# Reviewing an antibody Fv against a bacterial cold-shock protein

The starting design was an antibody Fv, a heavy-chain and a light-chain variable domain, modelled against a bacterial cold-shock protein. All structures and binding outcomes here were computed, and none came from an assay.

Target: METGIVKWFNDAKGYGFISSDSGGADLYASSSEIKDGSHTLRESQRVSFVVKVGPEGKQQATNIQPL

Starting design: VH: QVQLVQSGAEVKKPGSSVKVSCKASGGSIKNFFISWVRQAPGQGLEWMGWILPVFSRINYAQKFQGRVIITADESSNTAYMELNSLKSEDTAVYYCAKGEIDVDPYTYSPYVSALDIWGQGTMVTVSS VL: DIVLTQTPLSLPVSLGDQASISCRSSQSLLNSNGDTSLHWYLQKPGQSPKLLIYKVSNRASGVPDRFSGSGSGTDFTLKISRVEAEDLGVYFCSQASQEGLITFGAGTKLELK

Structure prediction before any mutation:
């Protein structure tokens, strides 16, 4: 369980990126992983999440919860 | 309604530098990428590079690598293109243009899309 | 390097004609995600380029339905079903590689006979 800030999110396309408080590469965030029922995030919103390693070693935020 | 407004025309001597500004309104430059494209008189379009400010990423065309510097200032909502060591063949209209950020759902990589809004262009004339 | 070849370079027409412009890529433009980043722009005399068609066949906002795009892989076409005076100018195809490199075709000048 990690925390971070929404860096950018495109509501129409249903994805964006989260900047982890622990640093490192930005994490892909799909609207399907937003677990508060809204399916959307806002720039600068604080969230908790679980990191999953995706294709080519890219990281994804899963189980995303607004804080 | 995003709009891009560029700085005015410039006349430069060979060997000098030019810095063209591109101010966005109606949207924040961190929400899209800014590309620079030039057009010499009577010629086609030549891509120079782009900046993706939200990710601090910059990509230059190989031809301009080492001569072009592209930057963005989020506080003024302005992108800049600086071209150094000017030659007479750099005489052209310089455009900034914006495009939306796409993301590849398989690699999680952002990539650039079509250039949907263009600035008015800035004529840069390089002559002795 | 991806090269885009437009034909013809000059296309004389009468108003009301159907027009067709070809763009051929040196490599397939089909991306790994199934998208094809092939776009069309119109530059009218004295103006900035304007986006007409994105991702092969999608009309940009405000573009009349007399413009249509088609194609796949390496071969792409822009069609104008009935040319109007406001359609005159230079048409450019463009691609963006997955690495983020952008290239343009040389342009096709649509002009009156």
């Amino acid at each position: 369980m990690e925390t971070g800030i929404v860096k950018w999110f495109n509501d129409a396309k249903g994805y964006g990126f989260i900047s982890s408080d622990s640093g490192g590469a930005d994490l892909y965030a799909s609207s399907s992983e937003i677990k508060d029922g809204s399916h959307t995030l806002r720039e600068s919103q604080r969230v908790s999440f679980v990191v999953k390693v995706g294709p080519e070693g890219k990281q994804q935020a899963t189980n995303i919860q607004p804080l | 309604q995003v709009q891009l407004v560029q700085s005015g025309a410039e006349v430069k001597k060979p060997g000098s530098s030019v810095k063209v500004s591109c101010k966005a309104s109606g949207g924040s430059i961190k929400n899209f990428f800014i590309s620079w494209v030039r057009q010499a008189p009577g010629q086609g379009l030549e891509w120079m590079g782009w900046i993706l400010p939200v990710f601090s990423r910059i990509n230059y065309a190989q031809k301009f690598q080492g001569r072009v510097i592209i930057t963005a200032d989020e506080s003024s909502n302005t992108a800049y293109m600086e071209l150094n060591s000017l030659k007479s063949e750099d005489t052209a209209v310089y455009y900034c243009a914006k495009g939306e950020i796409d993301v590849d759902p398989y690699t999680y990589s952002p990539y650039v899309s079509a250039l949907d809004i263009w600035g008015q262009g800035t004529m840069v004339t390089v002559s002795s | 390097d991806i090269v885009l070849t437009q034909t013809p370079l000059s296309l004389p027409v009468s108003l009301g004609d159907q027009a067709s412009i070809s763009c051929r890529s040196s490599q397939s433009l089909l991306n790994s995600n199934g998208d094809t980043s092939l776009h069309w722009y119109l530059q009218k005399p004295g103006q900035s380029p304007k986006l007409l068609i994105y991702k092969v066949s999608n009309r940009a906002s405000g573009v009349p339905d007399r413009f249509s795009g088609s194609g796949s892989g390496t071969d792409f076409t822009l069609k104008i079903s009935r040319v109007e005076a406001e359609d005159l100018g230079v048409y450019f195809c463009s691609q963006a590689s997955q690495e983020g490199l952008i290239t343009f075709g040389a342009g096709t000048k649509l002009e009156l006979k």

Numbering runs sequentially along each chain, not by an antibody scheme. The Fv sat against the target's strands and neighbouring loops. In CDR-H3, heavy-chain I101, V103 and P110 covered an aromatic patch formed by target W8, Y15, F17 and Y28, while heavy-chain Y108 lay between target Y28 and the stretch from P55 to Q60. In CDR-H2, heavy-chain V54 and F55 rested on target K7 and F17, respectively. Salt bridges joined heavy-chain K30 to target E43 and heavy-chain D102 to target K13.

Each trial was built on and compared with the template, meaning the best design up to that point.

## The rim of the site

Trial 1 combined heavy-chain N31->T in CDR-H1 with P105->K and T107->S in CDR-H3. N31 had grazed target W8 and E43, P105 target Y28, and T107 target K58. For this variant, the predicted strength of binding persisted, and the template stayed. T31 and K105 found no steady partner and S107 still brushed K58, suggesting that the lost contacts had contributed little.

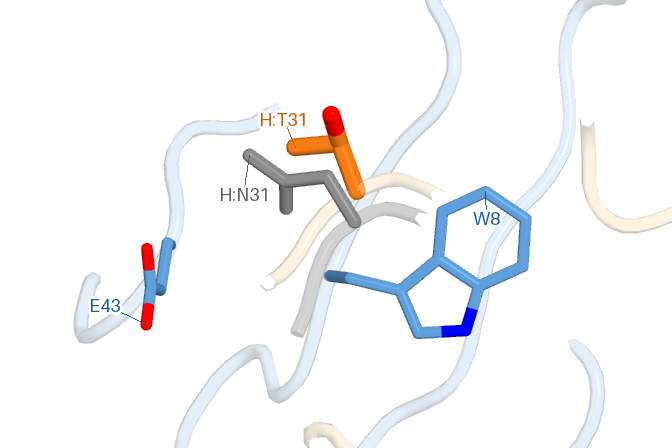
Heavy-chain N31->T near target W8 and E43, with the old side chain gray, the new one orange and target residues blue. The close-ups each come from a single predicted structure, whose polar contacts are dashed; the discussion ignores those that don't recur across predictions.

Trial 2 made heavy-chain V54->I, enlarging the side chain that rested on target K7. The binder ended up binding about as well as before in the model, so the edit was not kept. I54 only skimmed target K7, W8 and E43; its extra carbon apparently found no snug fit.

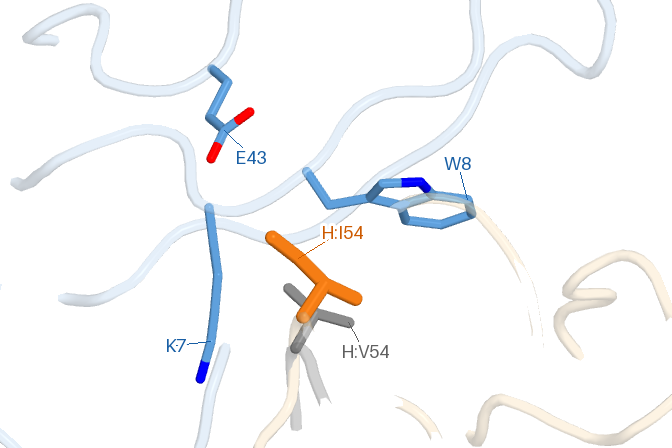
Heavy-chain V54->I with target K7, W8 and E43.

## The heavy-chain loops over the aromatic face

Trial 3 joined heavy-chain R57->K and Y108->G with light-chain A96->T. Of the old residues, only Y108 had a steady hold, lying against target Y28, P55, K58, Q59 and Q60 and hydrogen bonding to Q60. Predicted binding got worse, and the variant was dropped. It could not be placed reliably on the target. Removing the ring was the likeliest cause, though that edit was not tested alone.

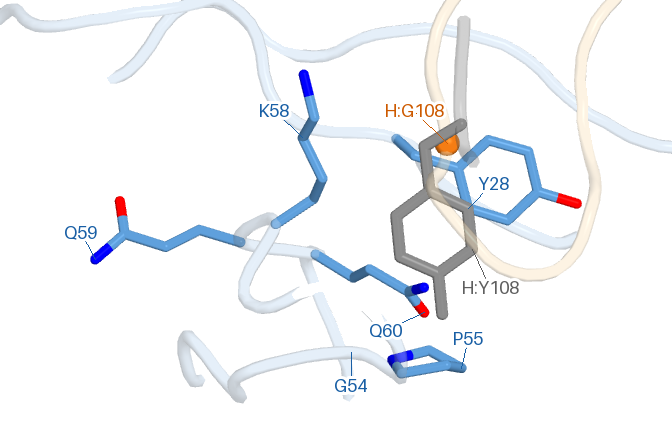
Heavy-chain Y108->G with target Y28, P55, K58, Q59 and Q60.

Trial 4 made heavy-chain F55->Q, V103->T and Y106->D. F55 had covered target F17, and Y106 had brushed target P55. V103 had nestled among target W8, Y15, F17 and Y28, its backbone hydrogen bonded to Y15. The result was a loss of predicted affinity, and the template stood. No convincing pose emerged, perhaps because polar groups would shed water against these rings with little in return.

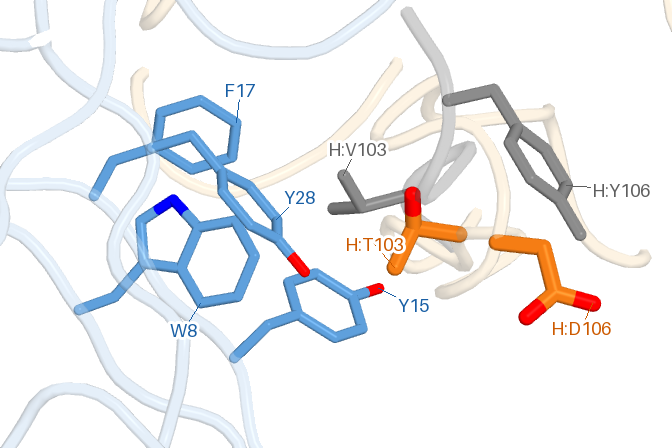
Heavy-chain V103->T and Y106->D with target W8, Y15, F17 and Y28.

Trial 5 tested heavy-chain I29->L, at a CDR-H1 position with no lasting target contact. The computed strength of binding held level, and I29 was retained. Leucine also stayed clear of the target, as suited a like-sized swap outside the contact surface.

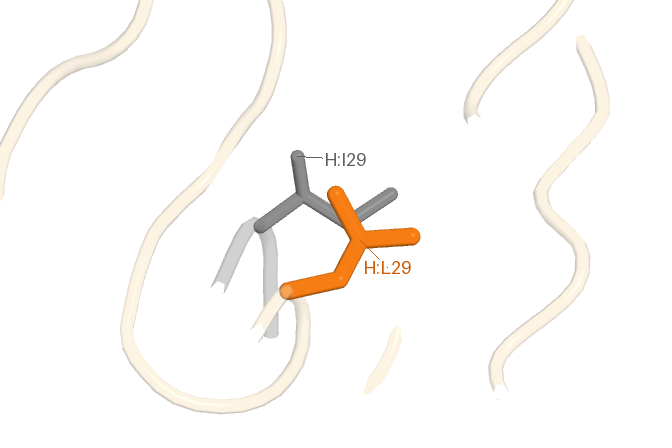
Heavy-chain I29->L, with no target residue close enough to draw.

Trial 6 made heavy-chain I101->V, D102->Q and Y106->V. I101 had leaned on target W8, D102 had paired with target K13, and Y106 had grazed target P55. The binder ended up binding worse in the prediction, and the edits were discarded. Its placement was uncertain. Less cover for W8 and the loss of the charge facing K13 could both have contributed.

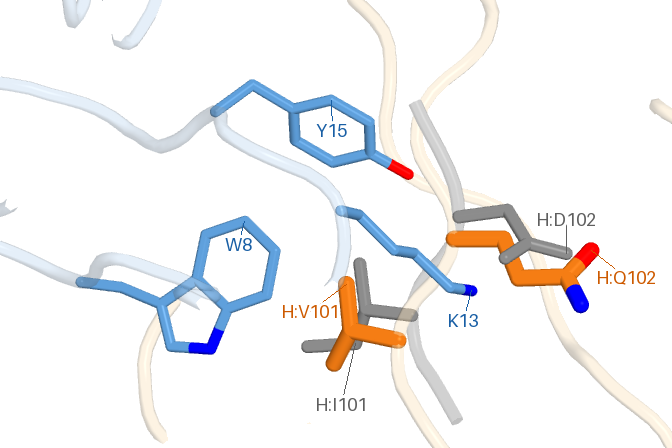
Heavy-chain I101->V and D102->Q with target W8, K13 and Y15.

Trial 7 combined heavy-chain V54->I, P105->L and Y108->F. V54 had rested on target K7 and P105 had skimmed target Y28, while Y108 had spanned target Y28, P55 and K58 to Q60. Predicted binding got better, and all three edits entered the template. I54 lay against K7, and L105 now packed against target Y15 and Y28. F108 gave up P55 and the hydrogen bond to Q60 but kept the remaining packing. Since V54->I alone had been neutral, leucine's added cover of the tyrosines was a plausible, though unisolated, source of the gain.

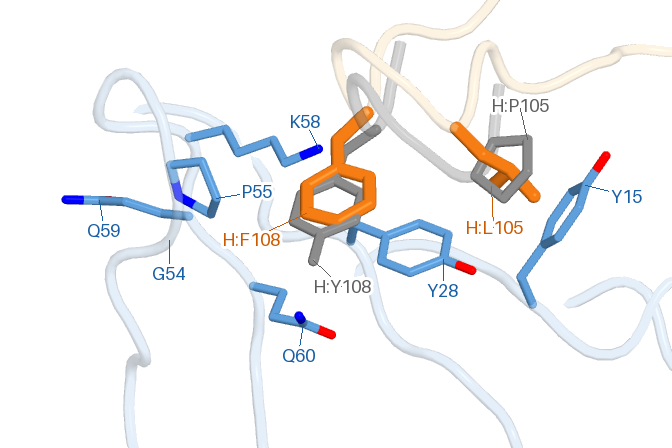
Heavy-chain Y108->F and P105->L with target Y15, Y28, K58, Q59 and Q60.

Trial 8 made heavy-chain N31->Q, Y106->I and F108->D. N31 had brushed target W8 and E43, the Y106 backbone had hydrogen bonded to target K58, and F108 had lain against target Y28, K58, Q59 and Q60. The variant showed a loss of predicted affinity and was set aside. Yet Q31 hydrogen bonded to W8 and E43, and I106 kept the backbone bond. D108 formed a salt bridge with K58 and a hydrogen bond to Q60, but no longer packed against Q59 or Q60. These polar links, which compete with water, probably could not replace a broad ring.

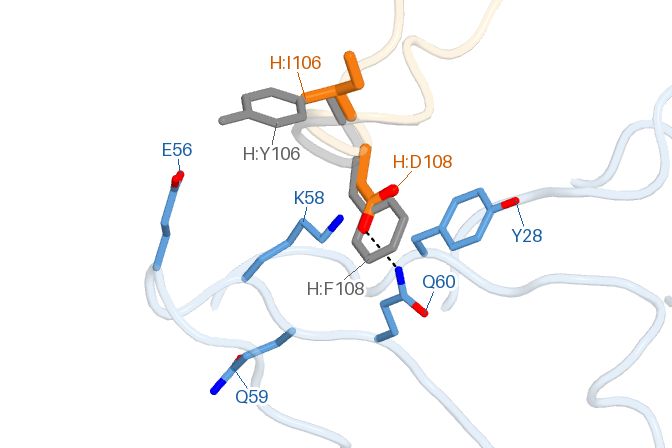
Heavy-chain F108->D and Y106->I with target Y28, K58, Q59 and Q60.

## The light chain and the edges of the heavy-chain site

Trial 9 joined heavy-chain N31->H and P110->I with light-chain Q98->D in CDR-L3. N31 had skimmed target W8 and E43, P110 had sat on target F17, and Q98 had no steady partner. The predicted strength of binding grew, and this became the template. H31 lay against E43 and hydrogen bonded to it, I110 stayed on F17, and D98 remained unengaged. Target W8 gained contact with heavy-chain F55 and lost it with V103. Histidine's fit to the acid or isoleucine's fit to the ring may have helped.

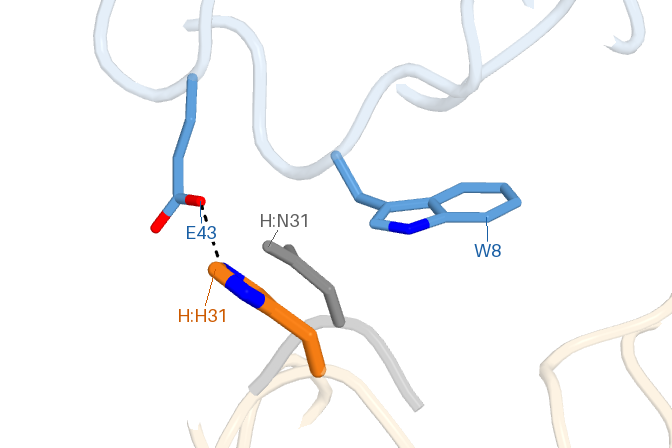
Heavy-chain N31->H with target W8 and E43.

Trial 10 combined heavy-chain D104->N with light-chain N33->D and D35->E in CDR-L1. None of the old residues had touched the target consistently. The binder ended up binding better in the model, and all three edits were carried forward. The new residues made no steady contact either, although heavy-chain I54 now reached target W8. The contacts offered no direct explanation.

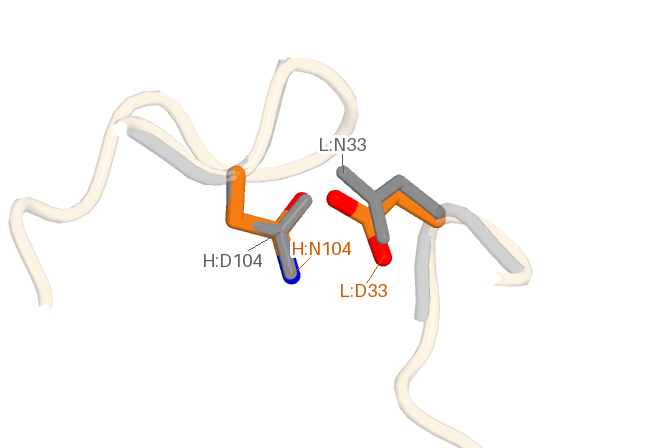
Heavy-chain D104->N and light-chain N33->D, with no target residue close enough to draw.

Trial 11 tested light-chain S37->Y, another CDR-L1 position without a steady target partner. Predicted binding got far worse, and serine stayed. Y37 did not engage the target either, so contacts could not account for the drop. The bulky ring may have crowded neighbouring binder loops.

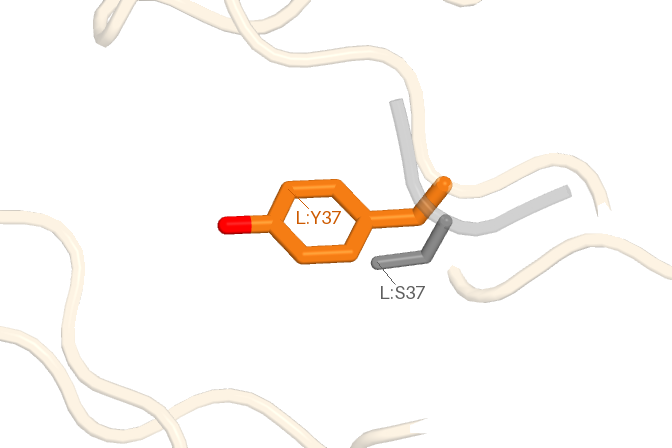
Light-chain S37->Y, with no target residue close enough to draw.

Trial 12 made heavy-chain I34->V and T107->S with light-chain L30->V. Only T107 had met the target, lightly, at K58. Predicted affinity came out at parity, leaving the template unchanged. S107 still grazed K58 and neither valine engaged, so these small trims seemed to remove nothing essential.

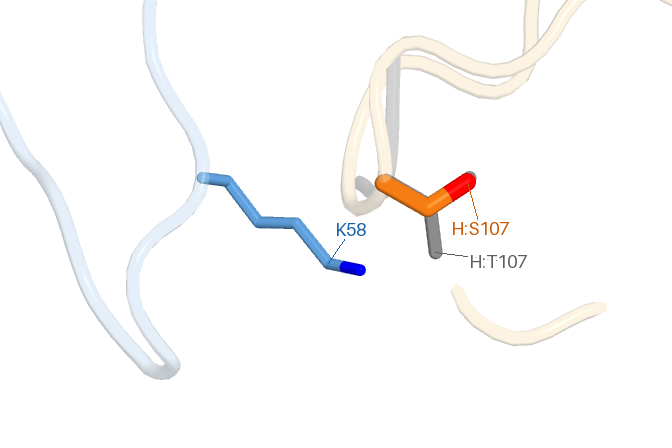
Heavy-chain T107->S with target K58.

## CDR-H3 and CDR-H2 around the target's rings

Trial 13 tested heavy-chain L105->I, where leucine had covered target Y15 and Y28. The modelled strength of binding persisted, and leucine was retained. I105 kept Y15 but lost Y28, while heavy-chain V103 regained target W8. One contact may have offset the other.

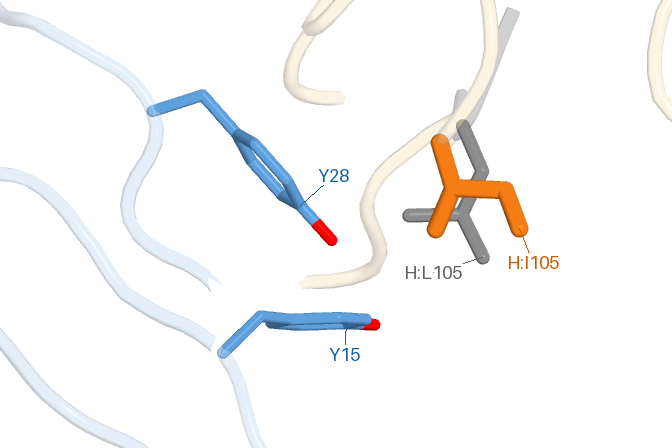
Heavy-chain L105->I with target Y15 and Y28.

Trial 14 tried heavy-chain I101->V alone, shortening a side chain that lay on target W8. The binder ended up with weaker predicted binding, so I101 stayed. V101 still touched W8 and showed a backbone hydrogen bond to target K13, but heavy-chain I54 lost its W8 contact. Isoleucine's extra carbon probably tightened the packing around the tryptophan, which also fitted trial 6.

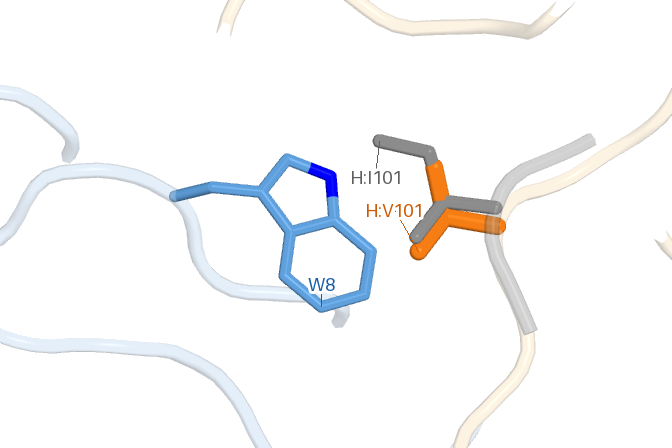
Heavy-chain I101->V with target W8.

Trial 15 made heavy-chain I54->W, I101->D and F108->N. I54 had covered target K7 and W8, I101 target W8, and F108 target Y28 and K58 to Q60. Predicted binding got far worse, and the variant was rejected. It had no dependable pose. Two nonpolar anchors had turned polar and W54 may have been too large, but the effects could not be separated.

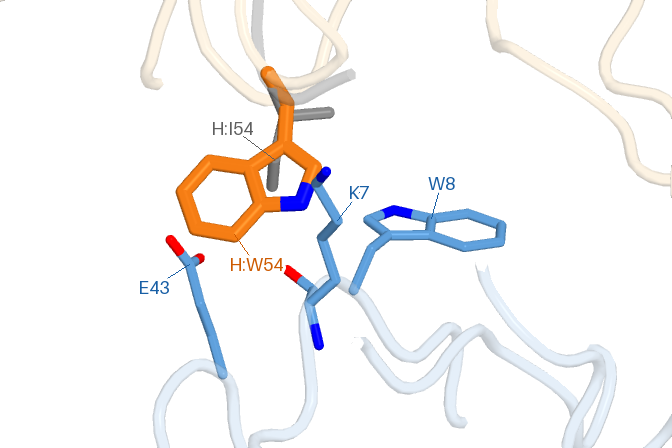
Heavy-chain I54->W, laid onto the earlier design's pose, with target K7, W8 and E43.

Trial 16 made heavy-chain K30->W, D102->Y and T107->W. K30 and D102 had formed salt bridges with target E43 and K13, D102 had also hydrogen bonded to target Y15, and T107 had brushed target K58. The result was a large loss of predicted affinity, and the template stood. The complex could not be modelled with confidence. Bulky rings could not supply the lost charge pairing and may also have crowded the rim.

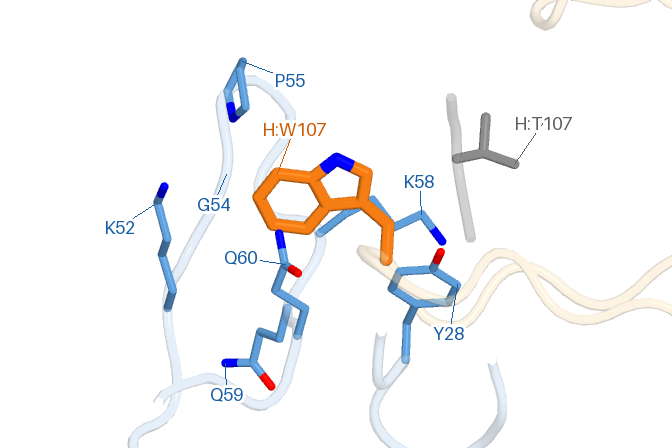
Heavy-chain T107->W, laid onto the earlier design's pose, with target Y28, P55, K58 and Q60.

Trial 17 combined heavy-chain S56->G and T107->S with light-chain S97->V. Neither old serine had a steady target contact, and T107 had skimmed target K58. The computed strength of binding stayed level, and nothing was carried forward. Contacts were unchanged, suggesting that these positions tolerated modest edits.

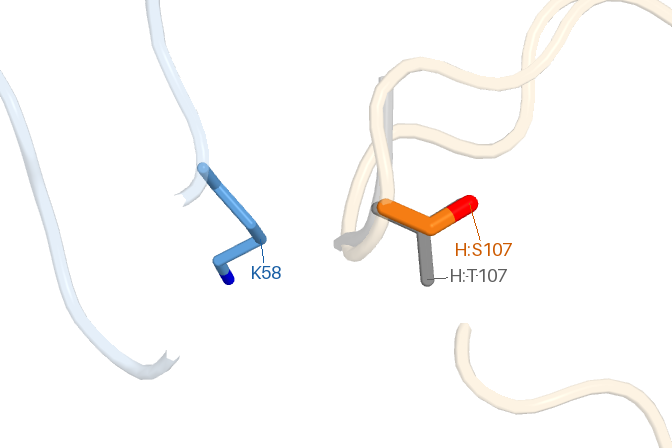
Heavy-chain T107->S with target K58.

Trial 18 tested heavy-chain F55->W, where the template's phenylalanine lay against target K7, W8, F17 and D26. The binder ended up binding better in the prediction, and the edit was kept. W55 retained the packing on K7, W8 and F17 and hydrogen bonded to D26, while the heavy-chain I54 backbone gained a hydrogen bond to K7. Tryptophan probably suited this spot because it offers both a broad ring and an NH donor for the nearby acid.

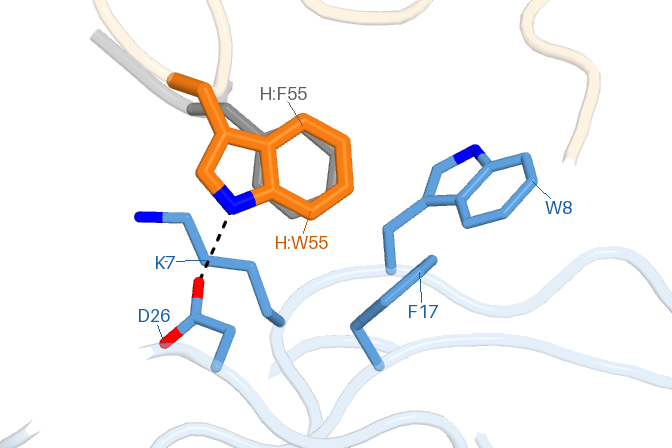
Heavy-chain F55->W with target K7, W8, F17 and D26.

## The whole interface

The trial 18 variant was the best overall, with a confidently modelled interface and far better predicted binding than the start. It carried heavy-chain N31->H, V54->I, F55->W, D104->N, P105->L, Y108->F and P110->I, plus light-chain N33->D, D35->E and Q98->D.

Final design: VH: QVQLVQSGAEVKKPGSSVKVSCKASGGSIKHFFISWVRQAPGQGLEWMGWILPIWSRINYAQKFQGRVIITADESSNTAYMELNSLKSEDTAVYYCAKGEIDVNLYTFSIYVSALDIWGQGTMVTVSS VL: DIVLTQTPLSLPVSLGDQASISCRSSQSLLNSDGETSLHWYLQKPGQSPKLLIYKVSNRASGVPDRFSGSGSGTDFTLKISRVEAEDLGVYFCSQASDEGLITFGAGTKLELK

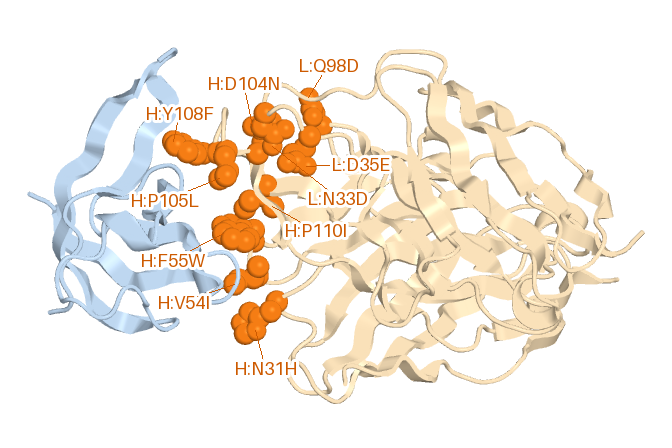
The final complex, with the target pale blue, the binder pale orange and side chains that differ from the start as orange spheres.

The predictions favored nonpolar cover of target W8, Y15, F17 and Y28, supplied by heavy-chain I54, W55, I101, V103, L105 and I110. Single edits supported tryptophan over phenylalanine at heavy-chain 55, isoleucine over valine at 101, and either leucine or isoleucine at 105. Evidence from combined edits favored a ring at heavy-chain 108, against target Y28 and K58 to Q60, with no apparent need for a hydroxyl.

Around that core, the favored designs kept complementary polar partners: heavy-chain K30 and H31 for target E43, D102 for target K13 and Y15, and the W55 side chain for target D26. The predictions argued against tyrosine at light-chain 37, even without a target contact. Less specifically, they disfavored variants that made the core polar, removed the ring at heavy-chain 108, or replaced the salt-bridging residues with neutral or bulky ones.